Biochemist: The target is Gene 85 protein from the tailed phages, Caudoviricetes, and the binder is a nanobody. The site is mostly helical and chemically mixed: aromatic side chains lie among many acids, with a few basic residues nearby. A binder has to cover the greasy surface and also give the charged groups suitable partners. Which side chains manage both?

Target sequence: MTEELVNHLFEAIVVENVKRANANMAEPYNHSVYKFHEDRIDRLVTTLADGNEALRDQFYEALFDITWDGVAWAKKVFAEISRDIAEG

Starting nanobody: EVQLVESGGGLVQAGDSLRLSCTASGRTSDSRIMAWFRQAPGKEREFVSVIRWRSGRADYADSVRGRFSISADSAKNTVYLQMNSLKPEDTAVYYCAVSKLPPFLLDRQIHDVDHWGQGTQVTVSS

Folding the sequences together gives this model.
Amino acid sequence: MTEELVNHLFEAIVVENVKRANANMAEPYNHSVYKFHEDRIDRLVTTLADGNEALRDQFYEALFDITWDGVAWAKKVFAEISRDIAEG
Amino acid sequence: EVQLVESGGGLVQAGDSLRLSCTASGRTSDSRIMAWFRQAPGKEREFVSVIRWRSGRADYADSVRGRFSISADSAKNTVYLQMNSLKPEDTAVYYCAVSKLPPFLLDRQIHDVDHWGQGTQVTVSS
């Protein structure tokens, strides 16, 4: 599997995870939509891992780290915006 | 199948501390994230804290940040919630939760949970 294909598949996983998270927070909540994206993430990760369970776990850990760091970054940006609004 | 058993709940006074435990049995190697949720009477189950088994990275609901601390002992398949400076509004049934798929529990929704424990009651009197 080429580096370009690996990068493309991982980018698809990140996009699917945004869609899953949106479904998770949707009102009204639709479990079928959430599950559709969750299943797509799992199929893509399984494809990347090519039957290697340790590698599958590493891809899921990377996805977790990106999400965690993204939330942390968003909190910093929000604090900056809030300060800018207060200062006018 | 994973089974989760919470313990350590009880009746305490405001300002007291309490330590909850959640012991997992069965196949836990597939679980990546453990979390605590709580449910007060007449309210929906709400997020309290999350920990990632591998790294020990943790996060907290704003209402408990600075007072509660989550930790894990992977050798014992156990997660702890140390609750300090307890308030009457902390009164709830506390549930342990696990899930296989990241980055779910960071959304702080119950929809990500694969397995729940039975719950342990914490009552904080004024």

Structural biologist: Residues are numbered sequentially along each chain, not by an antibody scheme. All structures and binding outcomes here are computed, not measured.

Biochemist: The first variant combines Asp59 to Gly, Leu101 to Tyr and Phe104 to Val. In the starting design, Asp59 packs against target Trp68, Leu101 against target Glu38 and Tyr60, and Phe104 only grazes target Arg20. What happens?

Structural biologist: It is a poorer predicted binder, so the starting design remains the working design. The model settles on no reliable placement for the new side chains, so the contacts cannot say which substitution hurts.

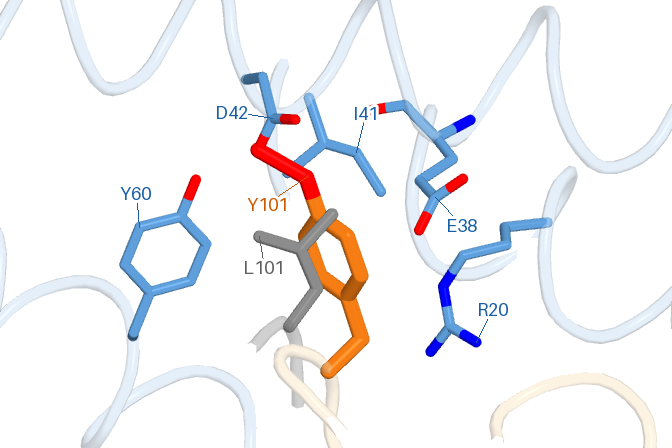
Leu101 to Tyr, with the old side chain gray, the new one orange, and target residues Arg20, Glu38, Ile41, Asp42 and Tyr60 blue. Throughout, dashed lines are the polar contacts of just the one model drawn; some don't hold up in repeat predictions, and the text doesn't count them.

Biochemist: Next is Gln109 to Phe alone. Gln109 packs on target Asn24.

Structural biologist: This variant is predicted to improve binding and becomes the working design. Oddly, Phe109 makes no steady target contact. The pose shifts instead: binder Arg32 gains a salt bridge with target Glu61, while Arg57 loses one with target Asp65. The contacts don't really explain the gain.

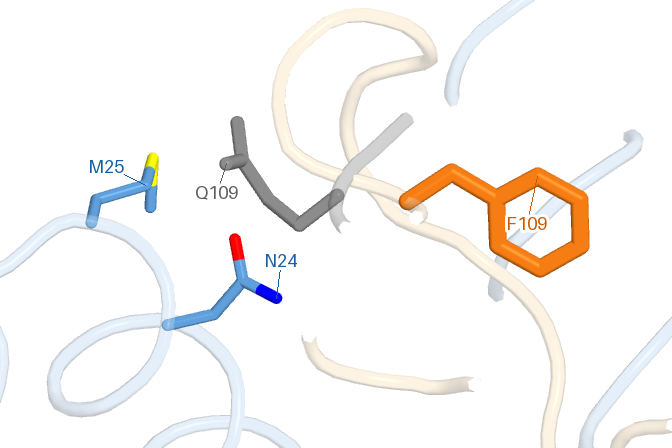
Gln109 to Phe, near target residues Asn24 and Met25.

Biochemist: Now Ser31 to Val, Leu101 to Phe and Asp112 to Gly together. Ser31 has no steady contact. Leu101 packs on target Arg20, Glu38, Ile41 and Tyr60. Asp112 has a salt bridge with target Arg20 and a hydrogen bond to target Tyr34.

Structural biologist: The variant is more likely to bind, by the model, and all three substitutions are carried forward. Phe101 keeps Leu101's contacts and adds target Leu63, whereas Gly112 gives up the salt bridge and Val31 still touches nothing steadily. Perhaps the larger aromatic side chain outweighs the lost charge pair, but the three were not separated.

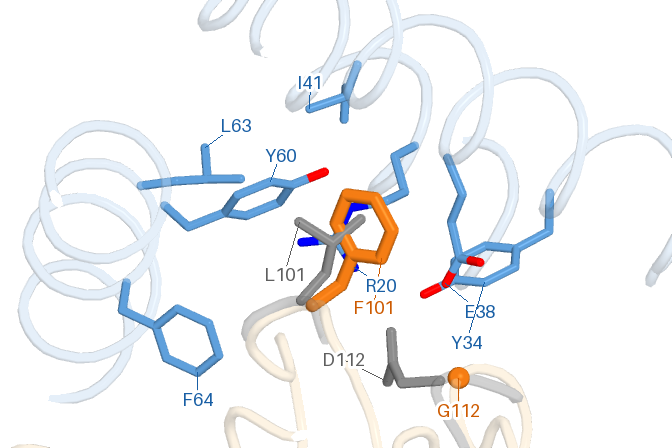
Leu101 to Phe and Asp112 to Gly, with target residues Arg20, Tyr34, Glu38, Ile41, Tyr60, Leu63 and Phe64.

Biochemist: Asp59 to Tyr comes with Leu105 to Trp. Asp59 barely reaches target Trp68, and Leu105 packs on target Met25.

Structural biologist: Binding is predicted to be impaired, and the working design is unchanged. Both newcomers do make contact: Tyr59 packs on Trp68, and Trp105 on target Ala21, Asn24 and Met25. However, binder Arg108 loses its backbone hydrogen bond to Asn24, and Arg52 its packing on Trp68. The added bulk may be displacing neighbors.

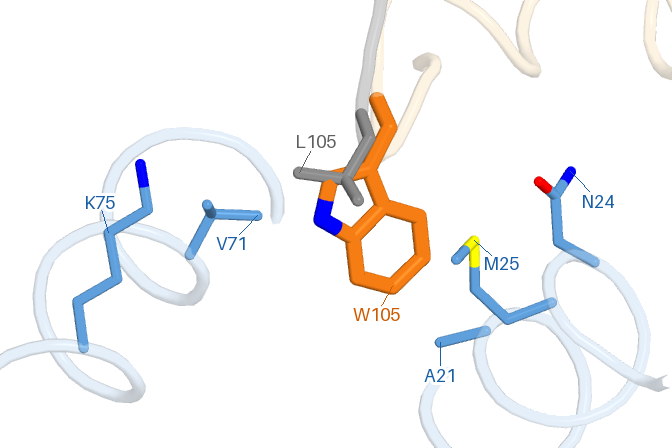
Leu105 to Trp, with target residues Ala21, Asn24, Met25, Val71 and Lys75.

Biochemist: What about Arg52 to Lys with His111 to Leu? Arg52 forms salt bridges with target Glu61 and Asp65, hydrogen-bonds to the backbone of Glu61, and packs on target Phe64 and Trp68. His111 packs on target Tyr29.

Structural biologist: That pair is a poorer predicted binder and is set aside. Lys52 keeps both salt bridges and the packing but loses the hydrogen bond to Glu61. Leu111 still packs on Tyr29. Lysine has fewer hydrogen-bonding groups than arginine, which may matter here, though His111 changed too.

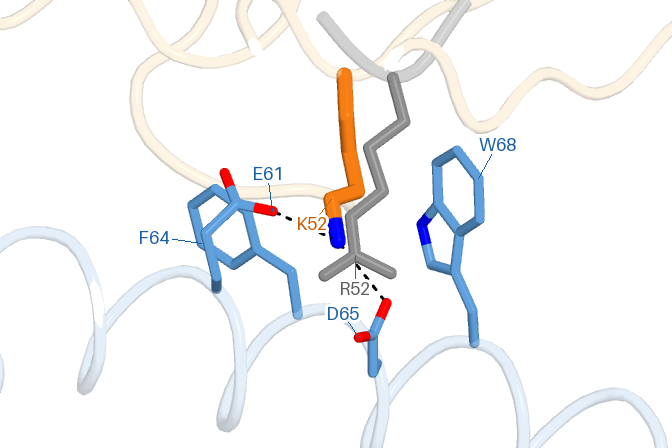
Arg52 to Lys, facing target residues Glu61, Phe64, Asp65 and Trp68.

Biochemist: Leu105 to Arg is tried alone, replacing the side chain that packs on target Met25.

Structural biologist: It is less likely to bind, by the model, so Leu105 stays. Yet Arg105 gains a salt bridge with target Glu27 and a backbone hydrogen bond to target Asn24, and still packs on Met25. Meanwhile, binder Arg108 loses its own backbone bond to Asn24 and its packing on Met25. The two arginines may be competing for one small patch.

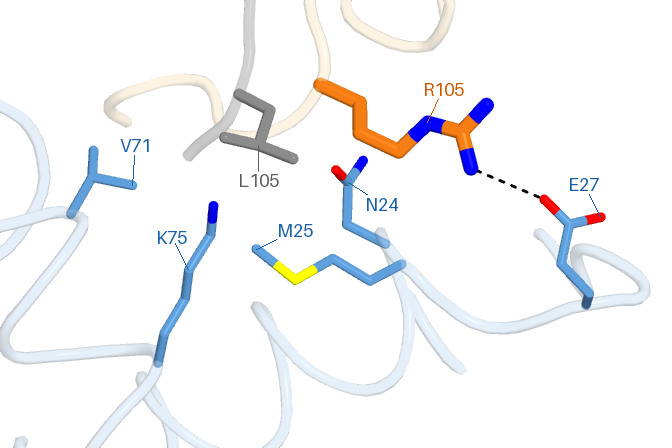
Leu105 to Arg, with target residues Asn24, Met25, Glu27, Val71 and Lys75.

Biochemist: And Leu105 to Ile, at that same Met25 contact?

Structural biologist: Predicted binding is essentially unchanged, and the working design keeps leucine. Ile105 also packs on Met25, as might be expected from two apolar side chains of equal size.

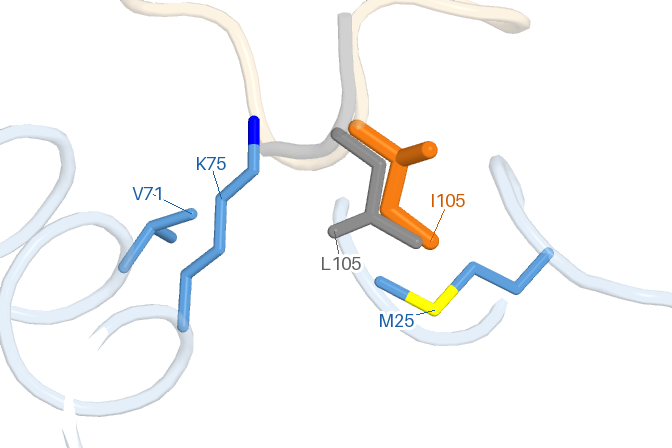
Leu105 to Ile, with target residues Met25, Val71 and Lys75.

Biochemist: Ile33 to Val is paired with Arg54 to Ser. Ile33 packs on target Phe64, and Arg54 on target Glu61.

Structural biologist: The pair is a better predicted binder, and both substitutions enter the working design. Val33 still packs on Phe64, while Ser54 forms a hydrogen bond to Glu61. A small polar side chain may be enough beside that acid, though the pair doesn't show which substitution helps.

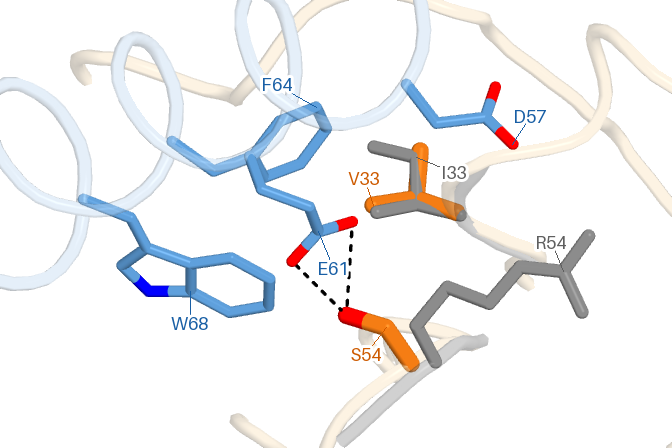
Ile33 to Val and Arg54 to Ser, with target residues Asp57, Glu61, Phe64 and Trp68.

Biochemist: Consider Arg108 to Gln with His111 to Leu. Arg108 has a salt bridge with target Glu27, packs on target Asn24 and Met25, and hydrogen-bonds with Asn24 through both its backbone and its side chain. His111 packs on target Tyr29 and Tyr34.

Structural biologist: Binding is predicted to be much worse, and neither substitution is kept. Gln108 merely brushes Asn24, and Leu111 keeps Tyr29 but loses Tyr34. Neutral glutamine cannot replace the salt bridge to Glu27, a plausible part of the loss.

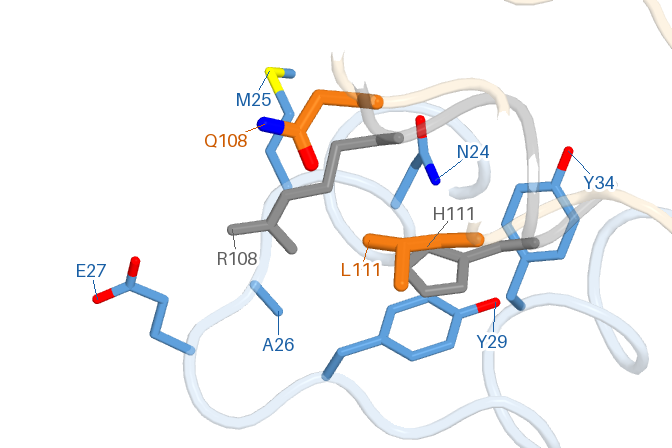
Arg108 to Gln and His111 to Leu, with target residues Asn24, Met25, Ala26, Glu27, Tyr29 and Tyr34.

Biochemist: Another variant joins Arg52 to Ser, Phe101 to Leu and Gly112 to Asp. Arg52 now also has a salt bridge with target Asp69, besides those with Glu61 and Asp65. Phe101 packs on target Arg20, Glu38, Ile41, Tyr60 and Leu63, and Gly112 makes only slight contact with target Tyr34 and Glu38.

Structural biologist: This one is a far poorer predicted binder, so the working design stands. Asp112 does regain the salt bridge with Arg20, but Ser52 only skims target Phe64, and Leu101 no longer packs on Glu38 or Ile41. Short, neutral serine cannot replace arginine's charge, which may outweigh what Asp112 restores.

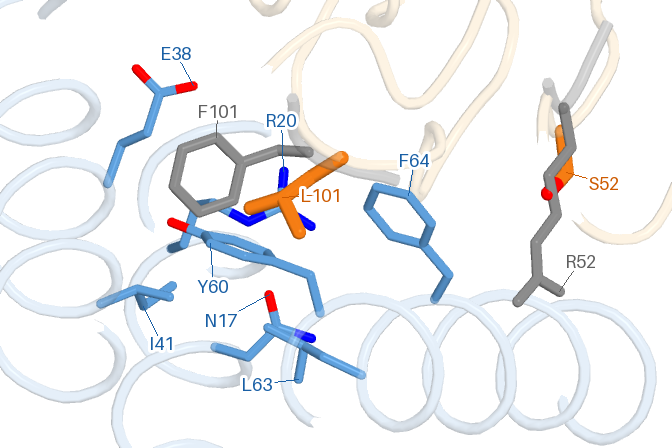
Arg52 to Ser and Phe101 to Leu, with target residues Asn17, Arg20, Glu38, Ile41, Tyr60, Leu63 and Phe64.

Biochemist: Phe101 to Leu also appears with Arg57 to Ile. Arg57 packs on target Trp68 and has a salt bridge with target Asp69; Phe101 covers the same patch as before.

Structural biologist: The model again predicts a large loss, and the pair is rejected. Ile57 still packs on Trp68 but has no charge for Asp69. Leu101 loses only Leu63. The missing salt bridge is a likely contributor, though the two effects can't be separated.

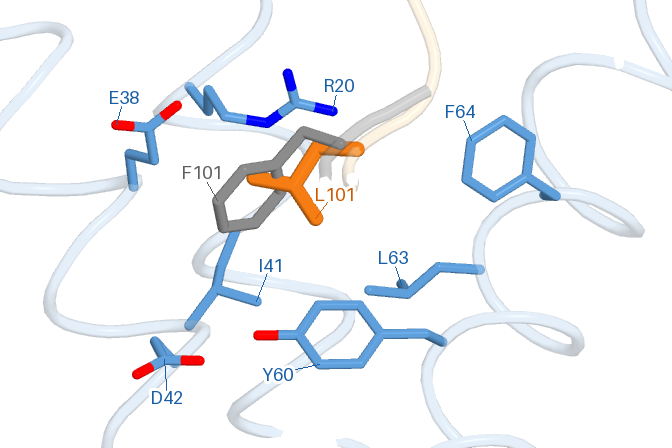
Phe101 to Leu, with target residues Arg20, Glu38, Ile41, Asp42, Tyr60, Leu63 and Phe64.

Biochemist: Arg52 to His is tested by itself, against arginine's salt bridges with target Glu61, Asp65 and Asp69 and its packing on target Phe64 and Trp68.

Structural biologist: By the model, binding is about the same, and the working design retains arginine. His52 hydrogen-bonds to Glu61 and packs on Phe64, while binder Arg57 picks up a salt bridge with Asp65. That new charge pair may offset some of what Arg52 gave.

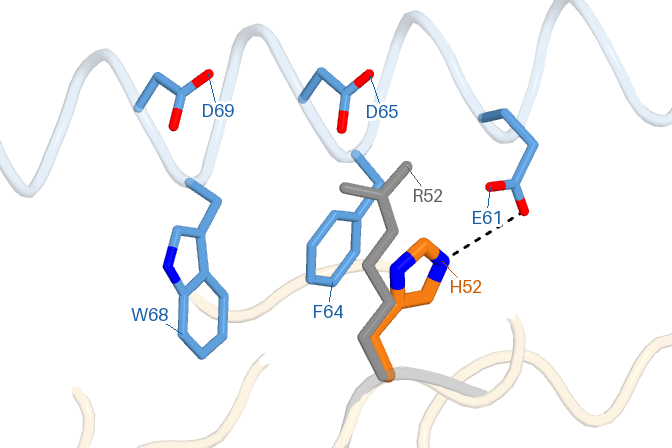
Arg52 to His, with target residues Glu61, Phe64, Asp65, Trp68 and Asp69.

Biochemist: Asp30 to Trp, Arg52 to Asn and Phe104 to Trp come together. Asp30 has a salt bridge with target Arg56, Arg52 holds its acidic cluster, and Phe104 packs on target Ala21, Thr67 and Val71.

Structural biologist: Binding is predicted to be severely impaired, and all three are dropped. Trp30 finds no steady contact, and Asn52 keeps a hydrogen bond to Glu61 and packing on Phe64. Trp104 gains target Met25 but loses Val71. An uncharged Trp30 cannot pair with Arg56, which may be one cause among several.

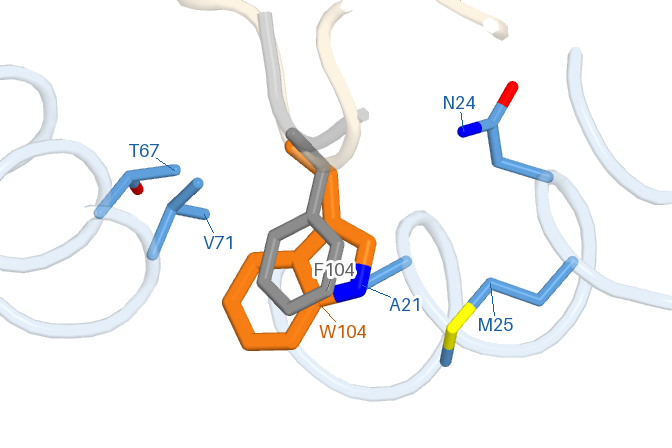
Phe104 to Trp, with target residues Ala21, Asn24, Met25, Thr67 and Val71.

Biochemist: How do Arg32 to Lys and Arg52 to Leu fare? Arg32 has a salt bridge with target Asp57 and packs on target Tyr60 and Phe64; Arg52 is as before.

Structural biologist: Much less likely to bind, by the model; both arginines stay. Lys32 keeps the salt bridge and Tyr60 but loses Phe64. Leu52 packs on Phe64 alone. Apolar leucine offers the acids nothing, probably a cost, but Lys32 may contribute.

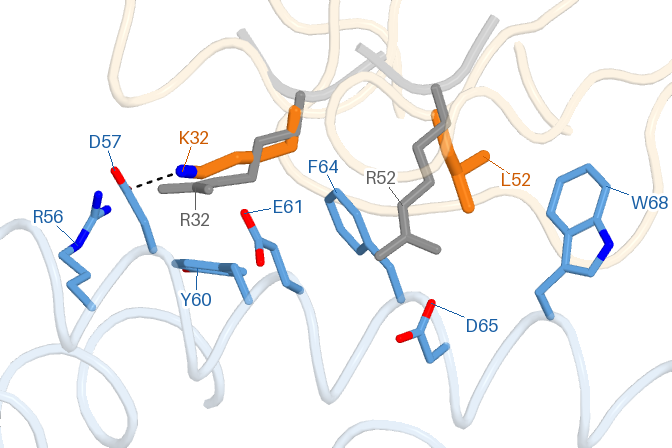
Arg32 to Lys and Arg52 to Leu, with target residues Arg56, Asp57, Tyr60, Glu61, Phe64, Asp65 and Trp68.

Biochemist: Phe101 to Gly and Phe104 to Ile shrink two aromatics, one packed around target Tyr60 and Leu63, the other on target Ala21, Thr67 and Val71.

Structural biologist: The result is a far poorer predicted binder, and the working design is untouched. The pose shifts, Gly101 makes no steady contact, and Ile104 barely meets Arg20. Losing so much apolar surface may leave the loop poorly anchored.

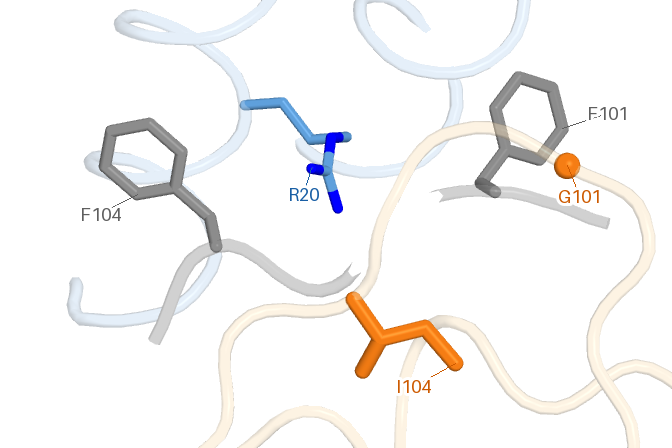
Phe101 to Gly and Phe104 to Ile, the old binder laid onto the new pose, with target residue Arg20.

Biochemist: Val50 to Ile joins Arg52 to Tyr. Val50 packs on target Trp68, as does Arg52, which also bridges the acids.

Structural biologist: Predicted binding falls sharply, so neither is adopted. Ile50 loses steady contact. Tyr52 still packs on Phe64 and Trp68 but makes no polar contact with the acids. Aromatic packing without positive charge may be insufficient there, though Ile50 clouds the comparison.

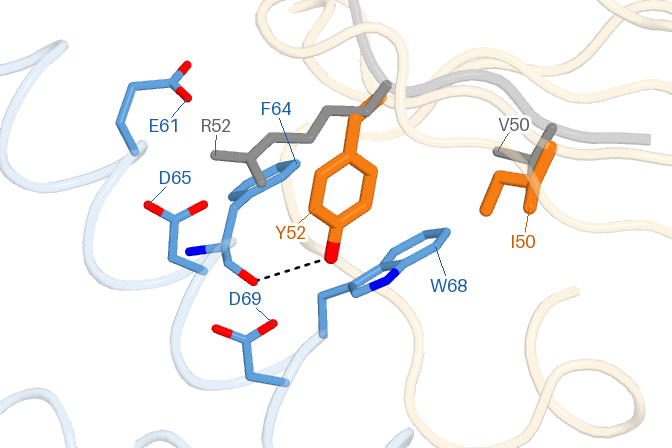
Val50 to Ile and Arg52 to Tyr, with target residues Glu61, Phe64, Asp65, Trp68 and Asp69.

Biochemist: Then there is Asp30 to Glu with Phe101 to Met and Asp114 to Val. Asp30 pairs with target Arg56, Phe101 packs around Tyr60 and Leu63, and Asp114 sits near the like charge of target Glu38.

Structural biologist: The variant is predicted to impair binding and is not carried forward. Glu30 keeps its salt bridge but comes close to the like charge of target Asp42. Met101 loses Leu63, and Val114 barely touches Lys35 and Glu38. The repulsion near Asp42 may hurt, but no single substitution can be blamed.

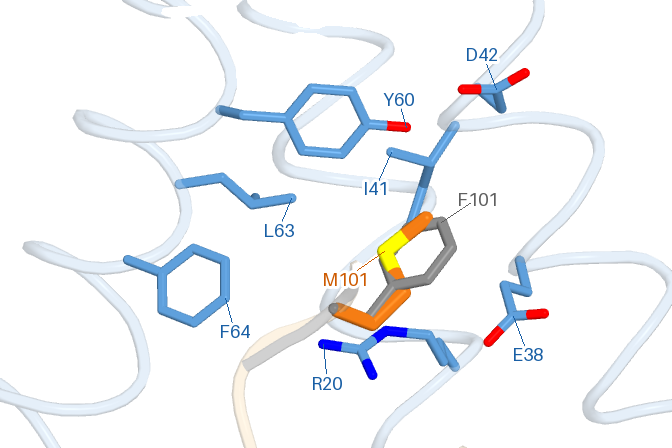
Phe101 to Met, with target residues Arg20, Glu38, Ile41, Asp42, Tyr60, Leu63 and Phe64.

Biochemist: Which design is the best overall?

Structural biologist: The one carrying Val31, Val33, Ser54, Phe101, Phe109 and Gly112. It is a far better predicted binder than the starting design, though its modelled interface is only moderately certain.

Best design: EVQLVESGGGLVQAGDSLRLSCTASGRTSDVRVMAWFRQAPGKEREFVSVIRWSSGRADYADSVRGRFSISADSAKNTVYLQMNSLKPEDTAVYYCAVSKFPPFLLDRFIHGVDHWGQGTQVTVSS

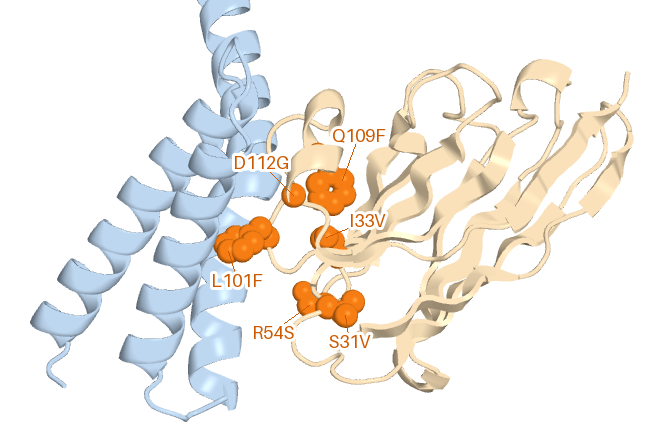
The whole final complex, target pale blue and binder pale orange, with side chains that differ from the start as orange spheres.

Biochemist: So what does this target want from a binder?

Structural biologist: The predictions favor positive charge facing the acids. Arg52 meets Glu61, Asp65 and Asp69; Arg57 meets Asp69; Arg32 meets Asp57; and Arg108 meets Glu27. At 52, histidine alone is tolerated, while lysine, serine, asparagine, leucine and tyrosine all occur in poorer variants, always with other substitutions. Asp30 supplies the opposite charge for Arg56.

Between those charges, the predictions favor apolar side chains that fit. Phe101 covers Tyr60, Ile41 and Leu63, and leucine, methionine and glycine there all coincide with losses, again never alone. Phe104 suits Ala21, Thr67 and Val71. Position 105 wants a medium-sized apolar residue against Met25: leucine and isoleucine are equivalent, and arginine is worse even by itself. Small residues, Val33 and Ser54, are accepted beside Phe64 and Glu61.

Avoid trading the arginines for neutral side chains, shrinking the aromatics at 101 and 104, or assuming that an added contact helps: Arg105 gains a salt bridge and still loses ground. Phe109 is the reverse, a predicted gain without a steady contact of its own, and it remains unexplained.